# Editing a minibinder against a glutaredoxin domain-containing protein

The target is a glutaredoxin domain-containing protein from Rhodosorus marinus.

Target sequence: MAARNTEMIFKDCLRESVVIFCTSSCNSTREVRYELAVAREGIPGVRKSTVVHLDRIRGGRALRKYLVETTNVKSGPIVFIDGKLVGSADEVKRLYRAGELRGMIAEAVRKSRLRRGHSSSVQYDSQLPIVSQDA

Starting minibinder: MRLKRLKEELAAAEGISSDEAKRSAFYLYLMDAAEDGDADAAEELADFELDYSPREQRRQRRLYRRNRPRVRAIRQQ

Co-folded model of the target and the binder:
């Protein structure tokens, strides 16, 4: 039951074009956010990266364990673009320096726009575990 | 890229490493956009500040005040 709930939370997070799972006060996350911000600058319709602070959300310990087991990223931020694992800070930096990061973000945005055009979606910051709101 | 230019100018003006300038540039950019009334920037700023201790936040605010004309000029390009 807990593992299934965790997987559902994970999949919900990945509906966003760019997702960063991290713990607070992480220097590597700061650098990743900068690099993603530079790469996305000027892309029409782009949204900011979704940041999930695993140390601040309900069920965050279970989600962290699930992520480590699933991705084998044991420390630092875990970054997904278009629902696909990119890696941690070193991999994001490599893609950034290679000029590939912007294209990945732009494609994720295009796919997200198509999905939003067919249904309404709510962007959650995973810091809403105690608020129950019926749509 | 405005963020790249801001990073470069901050590193030169403050004598800090390129890596520190990268992180400070984004923080200061968000601070200035939020003061300008950008609600999305204000939300991102509050979230980004979770990556900093209160002492570091105060240091970054001092850094922002010292460089505000630079940050504003870059954002307006």
């Amino acid at each position: 039951m807990a593992a299934r709930n965790t997987e559902m939370i994970f999949k919900d997070c990945l509906r966003e074009s760019v997702v960063i799972f991290c713990t607070s006060s992480c220097n590597s996350t700061r650098e990743v956010r900068y690099e993603l911000a530079v790469a996305r600058e000027g892309i029409p319709g782009v949204r900011k990266s979704t940041v999930v602070h695993l140390d601040r959300i309900r069920g965050g310990r279970a989600l962290r364990k699930y992520l480590v087991e699933t991705t084998n990223v044991k420390s630092g931020p875990i970054v997904f673009i278009d629902g696909k694992l990119v890696g941690s800070a070193d991999e994001v930096k490599r893609l950034y320096r290679a000029g590939e990061l912007r294209g990945m973000i732009a494609e994720a945005v295009r796919k997200s726009r198509l999905r939003r055009g067919h249904s309404s979606s709510v962007q959650y910051d995973s810091q809403l575990p105690i608020v129950s709101q019926d749509a | 890229m405005r963020l790249k230019r801001l990073k470069e100018e901050l590193a030169a003006a403050e004598g800090i490493s390129s890596d520190e300038a990268k992180r400070s540039a984004f923080y200061l950019y968000l601070m200035d956009a939020a003061e300008d009334g950008d609600a999305d920037a204000a939300e991102e700023l509050a979230d980004f500040e979770l990556d900093y201790s209160p002492r570091e936040q105060r240091r970054q605010r001092r850094l922002y005040r010292r460089n505000r004309p630079r940050v504003r000029a870059i954002r307006q390009q």

All structures and binding outcomes here are computed predictions; none comes from an assay.

## Trial 1: Glu44 to Trp

Glu44, in the binder's third helix, forms a salt bridge with target Arg40 and rests against target Lys48. Once Trp is in the sequence, predicted affinity is far lower, and the starting design remains the incumbent. The variant has no reliable bound pose. Replacing a carboxylate with a bulky, neutral ring probably suits these two basic neighbours poorly.

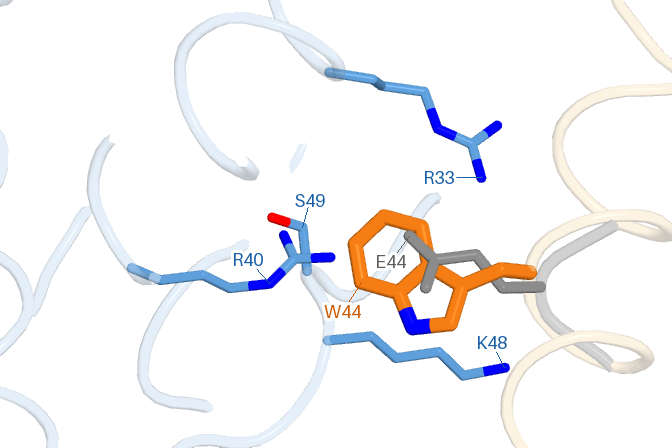
Glu44 to Trp, overlaid on the incumbent's pose near target Arg40 and Lys48, with the old side chain gray, the new one orange and target residues blue. These views use one predicted model apiece and draw its polar contacts as dashes; the description keeps to bonds found in a majority of the models.

## Trial 2: Arg23 to Asn and Asp40 to Val

Binder Arg23, in helix 2, lies against target Arg30 and Glu31, while binder Asp40, in helix 3, only grazes target Lys48. Under these edits, predicted affinity drops steeply, and both are discarded. No convincing complex emerges. Each edit removes a charge near an oppositely charged target residue, so either could be responsible.

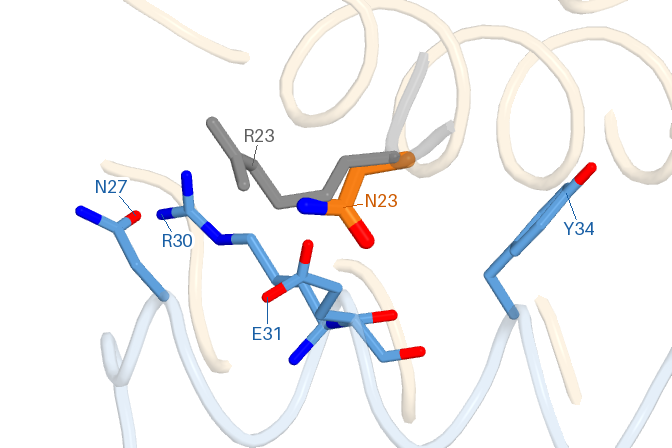
Arg23 to Asn, overlaid on the incumbent's pose near target Arg30 and Glu31.

## Trial 3: Phe26 to Val

Binder Phe26 projects from helix 2 onto Arg33, Tyr34 and Ala37 of a target helix. In the model, Val appears to compromise binding severely, and the incumbent stands. The variant cannot be placed with confidence. Val is likely too short to cover the surface that the ring spans.

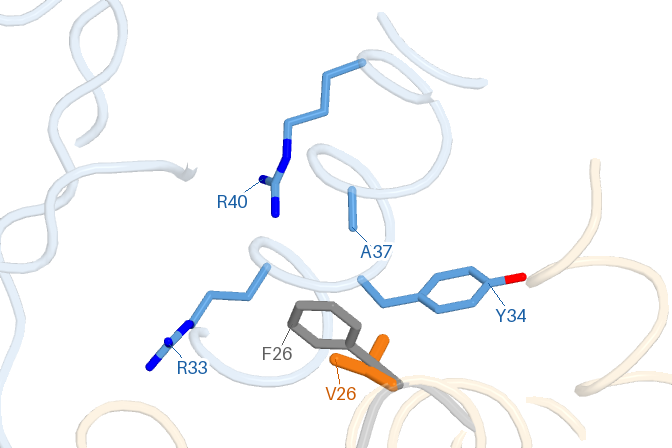
Phe26 to Val, overlaid on the incumbent's pose near target Arg33, Tyr34 and Ala37.

## Trial 4: Lys22 to Pro

Binder Lys22, also in helix 2, pairs with target Glu31 and Glu35 and lies along target Tyr34. The prediction for Pro is a major setback, so Lys stays. The binding mode becomes uncertain. Pro cannot make those salt bridges and, lacking a backbone NH, may also distort the helix.

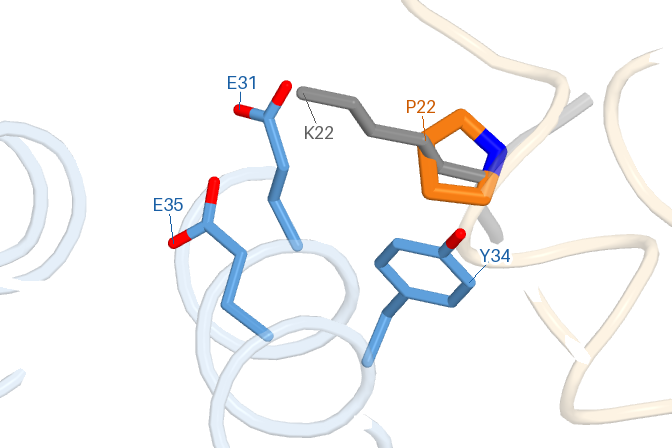
Lys22 to Pro, overlaid on the incumbent's pose near target Glu31, Tyr34 and Glu35.

## Trial 5: Arg2 to Asp and Glu43 to Val

Both binder residues form salt bridges: Arg2, in helix 1, with target Glu41, and Glu43, in helix 3, with target Lys48. With both edits in place, affinity is expected to be much lower, and neither is kept. There is no dependable pose. Asp could repel the target glutamate and Val gives up an ion pair, but their effects cannot be separated.

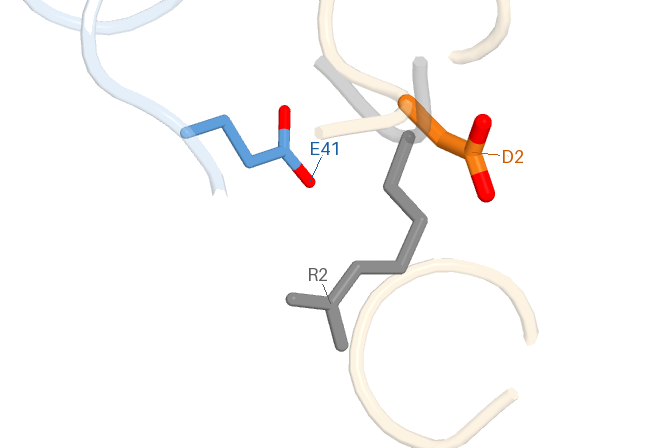
Arg2 to Asp, overlaid on the incumbent's pose near target Glu41.

## Trial 6: Lys22 to Arg and Leu50 to Gly

Binder Lys22 bridges target Glu31 and Glu35 beside Tyr34. Binder Leu50, late in helix 3, touches target His53 and Arg56 and makes a main-chain hydrogen bond with target Ser25. Under this pair, computed affinity moves upward, and the variant becomes the incumbent.

Arg22 keeps target Glu31 and Tyr34, loses Glu35 and comes close to the like-charged Lys93. Gly50 hydrogen-bonds through its backbone to target Arg56, and binder Asp47 now packs against target His53. Removing the leucine may let this helix end settle better, though this trial alone cannot assign the credit.

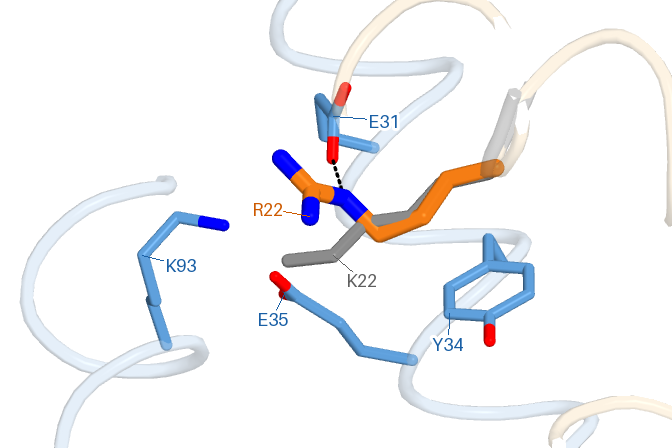
Lys22 to Arg, with target Glu31, Tyr34, Glu35 and Lys93.

## Trial 7: Lys7 to Ala and Arg22 to Phe

Binder Lys7, in helix 1, and Arg22 both lean on target Tyr34, and Arg22 also pairs with target Glu31. The edits appear to compromise modelled binding badly, and the incumbent is retained. The complex is too uncertain to read contacts from. Lost packing around the tyrosine, the lost positive charge, or both could account for it.

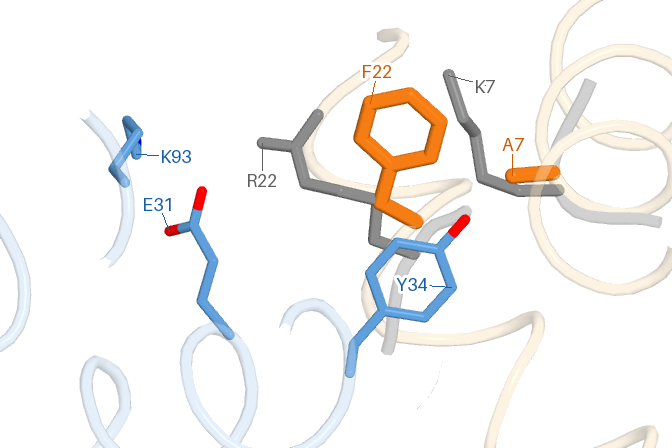
Lys7 to Ala and Arg22 to Phe, with target Glu31, Tyr34 and Lys93.

## Trial 8: Glu44 to Leu

Binder Glu44 still pairs with target Arg40 and touches target Lys48. The predicted result for Leu is a large setback, and Glu stays. Again no trustworthy pose forms. Leu is close to Glu in size yet fares like Trp, which suggests that the missing charge matters more than bulk.

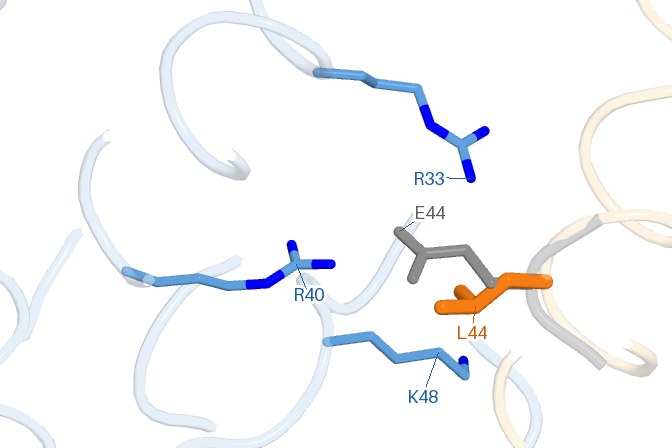
Glu44 to Leu, overlaid on the incumbent's pose near target Arg40 and Lys48.

## Trial 9: Leu3 to Val and Arg23 to Asn

Binder Leu3, in helix 1, covers target Tyr34, Ala37 and Val38. Binder Arg23 touches target Asn27 and Arg30 and forms a salt bridge with Glu31. Once both are replaced, predicted affinity is lower, so the incumbent stays. Val3 no longer reaches target Ala37, and Asn23 merely brushes target Arg30 and Glu31. Both side chains seem too short, though either could carry most of the cost.

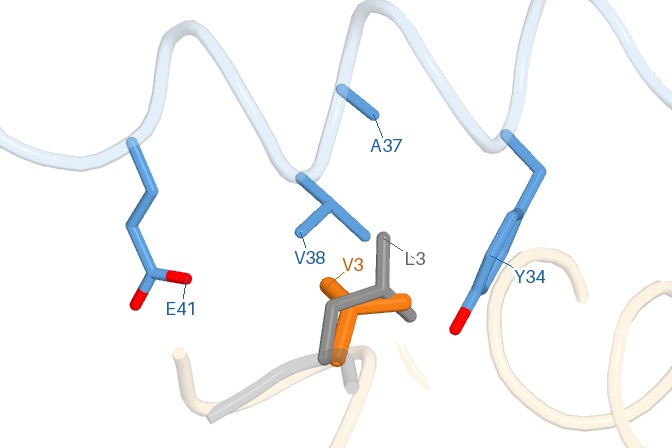
Leu3 to Val, with target Tyr34, Ala37 and Val38.

## Trial 10: Lys7 to Gly and Gln60 to Ala

Binder Lys7 rests on target Tyr34, whereas Gln60, in the binder's fourth helix, has no persistent target contact. Under these edits, predicted affinity falls sharply, and they are dropped. Neither new residue holds a contact with the target, and binder Arg22 loses its salt bridge to target Glu31. Gly7 is the likelier cause, since it removes packing and can loosen a helix, but it is not tested alone.

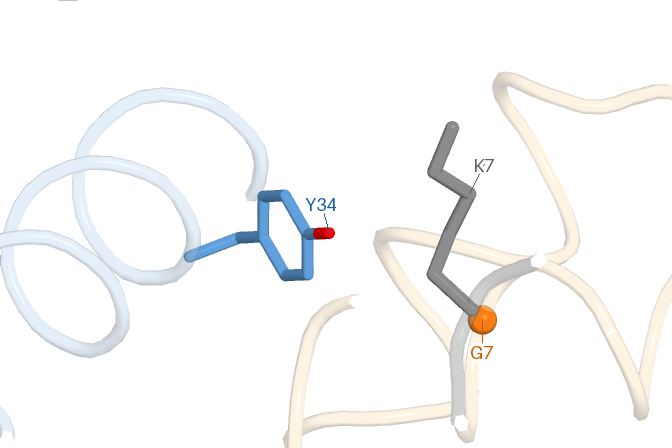
Lys7 to Gly, with target Tyr34.

## Trial 11: Phe48 to Val

Binder Phe48, in helix 3, lies against target Arg30 and Arg33. In the calculation, Val appears to be about neutral, and the incumbent keeps Phe. Val48 touches only target Arg33, while binder Asp47 gains a backbone hydrogen bond to that arginine and a salt bridge to target Lys48. These may offset the losses, and the ring seems dispensable.

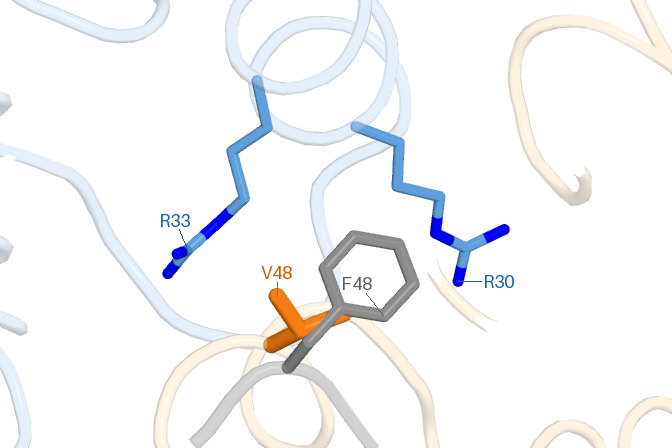
Phe48 to Val, with target Arg30 and Arg33.

## Trial 12: Asp51 to Leu

Binder Asp51, at the end of helix 3, forms salt bridges with target Arg30 and Arg56, touches Ser24 and hydrogen-bonds to the Ser25 backbone. The forecast for Leu is a setback, and Asp is retained. Leu51 makes backbone hydrogen bonds and packs against target Thr29, Arg30 and His53, but both salt bridges go. Between two arginines, the added packing apparently cannot replace a negative charge.

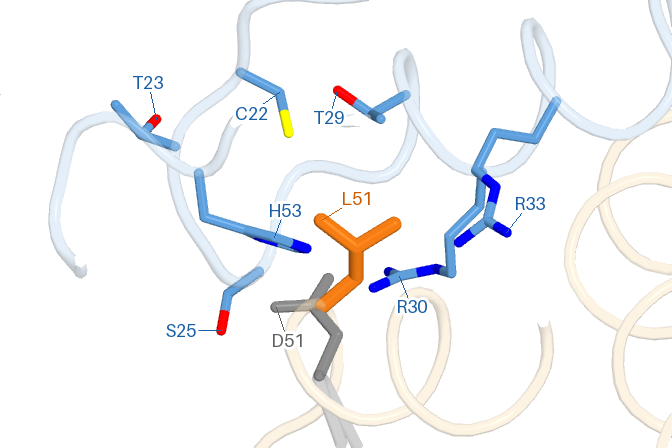
Asp51 to Leu, with target Ser25, Thr29, Arg30 and His53.

## Trial 13: Arg22 to Leu and Phe26 to Tyr

In helix 2, binder Arg22 engages target Glu31 and Tyr34, and binder Phe26 covers target Arg33 and Ala37. With both edits made, expected affinity is essentially unchanged, and the incumbent stays. Leu22 touches the same two residues without a salt bridge. Tyr26 preserves the ring's packing and adds a hydrogen bond to target Arg40, so a loss and a gain may be cancelling.

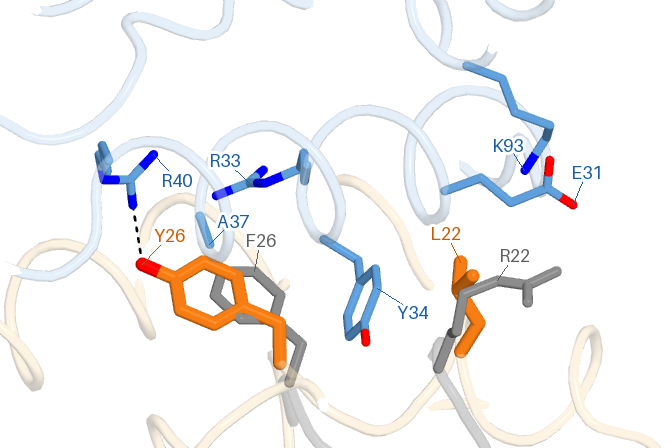
Arg22 to Leu and Phe26 to Tyr, with target Glu31, Arg33, Tyr34, Ala37 and Arg40.

## Trial 14: Arg22 to Leu

Here binder Arg22, with its salt bridge to target Glu31 and its contact with Tyr34, changes alone. Under Leu, modelled affinity moves downward, and the edit is set aside. Leu22 again packs against both, so the missing ion pair is the probable cost. The comparison with trial 13 implies that Tyr26 compensates, at least alongside Leu22.

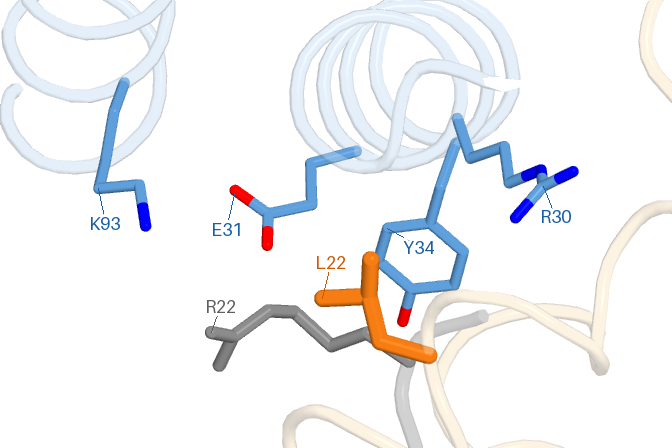
Arg22 to Leu, with target Glu31, Tyr34 and Lys93.

## Trial 15: Arg22 to Lys

Binder Arg22 pairs with target Glu31 and lies on Tyr34, with the positive Lys93 close by. Returning to Lys appears to boost predicted binding, giving a new incumbent. Lys22 stays on target Tyr34, pairs with Glu35 and no longer crowds Lys93, which may relieve some repulsion. The design now differs from the start only by Leu50 to Gly, so that edit accounts for the gain in trial 6.

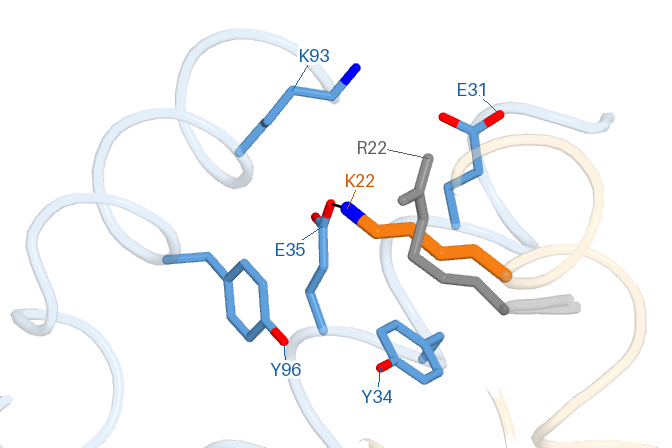
Arg22 to Lys, with target Glu31, Tyr34, Glu35 and Lys93.

## Trial 16: Lys4 to Glu and Arg23 to Tyr

Binder Lys4, in helix 1, touches target Val38. Binder Arg23 lies against target Asn27 and Arg30 and pairs with Glu31. The prediction for these edits is a roughly neutral change, and neither is carried forward. Glu4 keeps target Val38 and hydrogen-bonds to Tyr96. Tyr23 packs against target Arg30 and Glu31, while binder Lys22 takes up the Glu31 salt bridge. A large side chain may suffice at position 23, unless Glu4 is masking a loss.

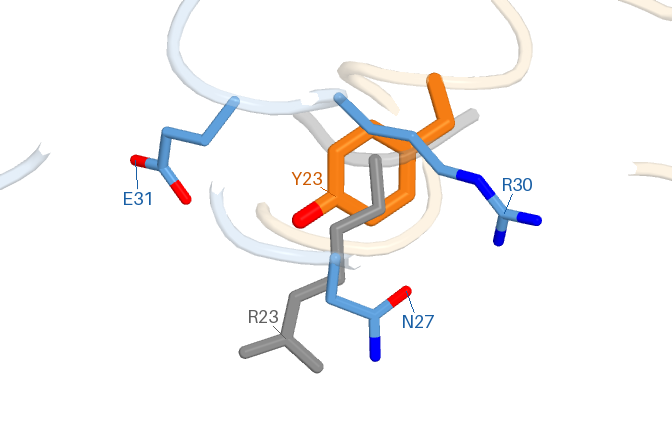
Arg23 to Tyr, with target Asn27, Arg30 and Glu31.

## Trial 17: Lys4 to Leu

Binder Lys4 rests against the nonpolar target Val38 and forms no salt bridge. Once Leu is in the sequence, predicted affinity is higher, and this variant becomes the incumbent. Leu4 only skims target Tyr34, Val38 and Tyr96, so direct packing hardly explains the gain. An uncharged side chain may suit that patch better. Elsewhere, binder Arg23 gains a hydrogen bond to target Asn27, and binder Asp47 recovers a salt bridge with target Arg33.

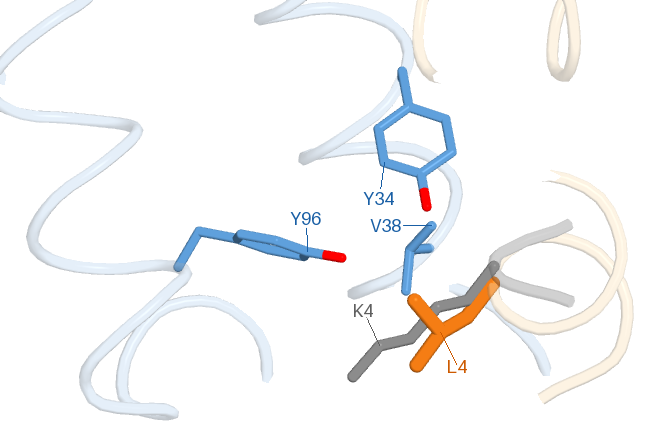
Lys4 to Leu, with target Tyr34, Val38 and Tyr96.

## Trial 18: Tyr52 to Trp

Binder Tyr52, in the loop after helix 3, lies against target Arg30. Under Trp, computed affinity declines, and Tyr stays. Trp52 touches the same arginine, but binder Arg2 loses its salt bridge to target Glu41 and binder Arg23 its hydrogen bond to target Asn27. The larger ring may nudge the whole binder, though its own contact offers no explanation.

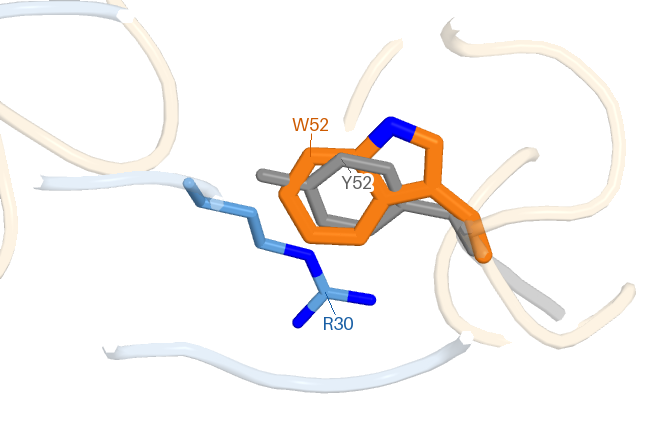
Tyr52 to Trp, with target Arg30.

## Trial 19: Asp40 to Glu

Binder Asp40 makes only glancing contact with target Lys48. In the model, Glu appears to compromise binding, and the incumbent stands. Glu40 has no lasting target contact, and the same bonds from binder Arg2 and Arg23 disappear as in trial 18. The local contacts do not explain why so conservative an edit has a cost.

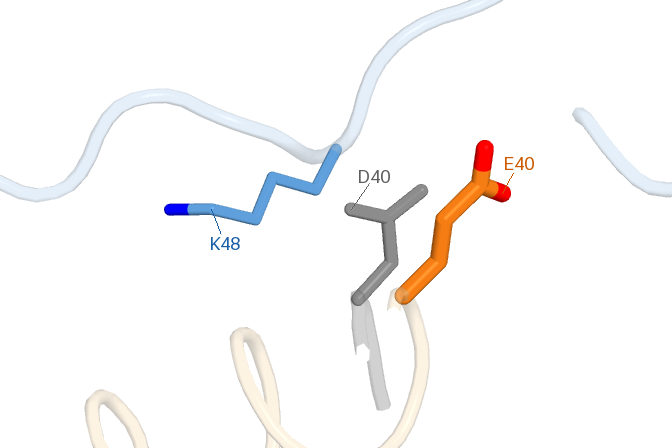
Asp40 to Glu, with target Lys48.

## What this target wants from a binder

The best design comes from trial 17 and differs from the start by Lys4 to Leu and Leu50 to Gly. It is predicted to bind far better than the starting design, with a confidently modelled interface.

Final sequence: MRLLRLKEELAAAEGISSDEAKRSAFYLYLMDAAEDGDADAAEELADFEGDYSPREQRRQRRLYRRNRPRVRAIRQQ

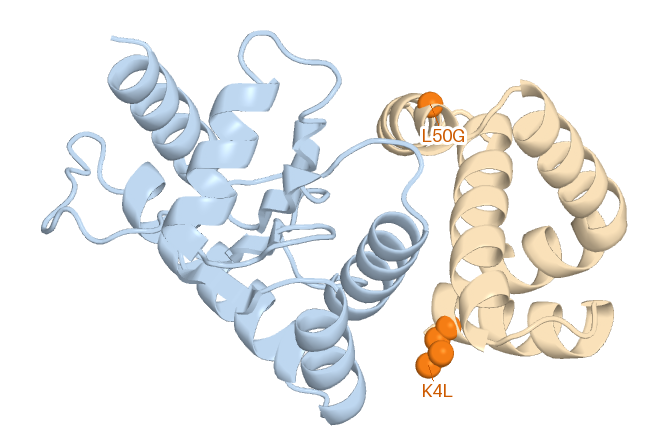
The final complex, with the target pale blue, the binder pale orange and side chains that differ from the start as orange spheres.

Against the target helix carrying Tyr34, Ala37 and Val38, the predictions favor side chains large enough to cover the surface. Binder position 26 needs an aromatic ring, Phe or possibly Tyr, and Leu beats Lys at position 4. Leu3 and Lys7 look worth keeping, although they are only changed alongside other residues.

Around that patch, the predictions favor complementary charges. Binder position 22 does best with Lys, facing target Glu35 and Glu31. Binder Arg23 and Arg2 pair with target Glu31 and Glu41, though neither is tested alone. Helix 3 should present acids to the target's basic residues, most clearly Glu44 to Arg40 and Asp51 to Arg56, with Glu43 and Asp47 also forming salt bridges. Gly is preferred to Leu at binder position 50, and position 48 tolerates Val.

The predictions argue against hydrophobic replacements for binder Glu44 or Asp51, Pro or Leu alone at position 22, and shrinking Phe26 to Val. Even the modest enlargements of Tyr52 to Trp and Asp40 to Glu weaken predicted binding.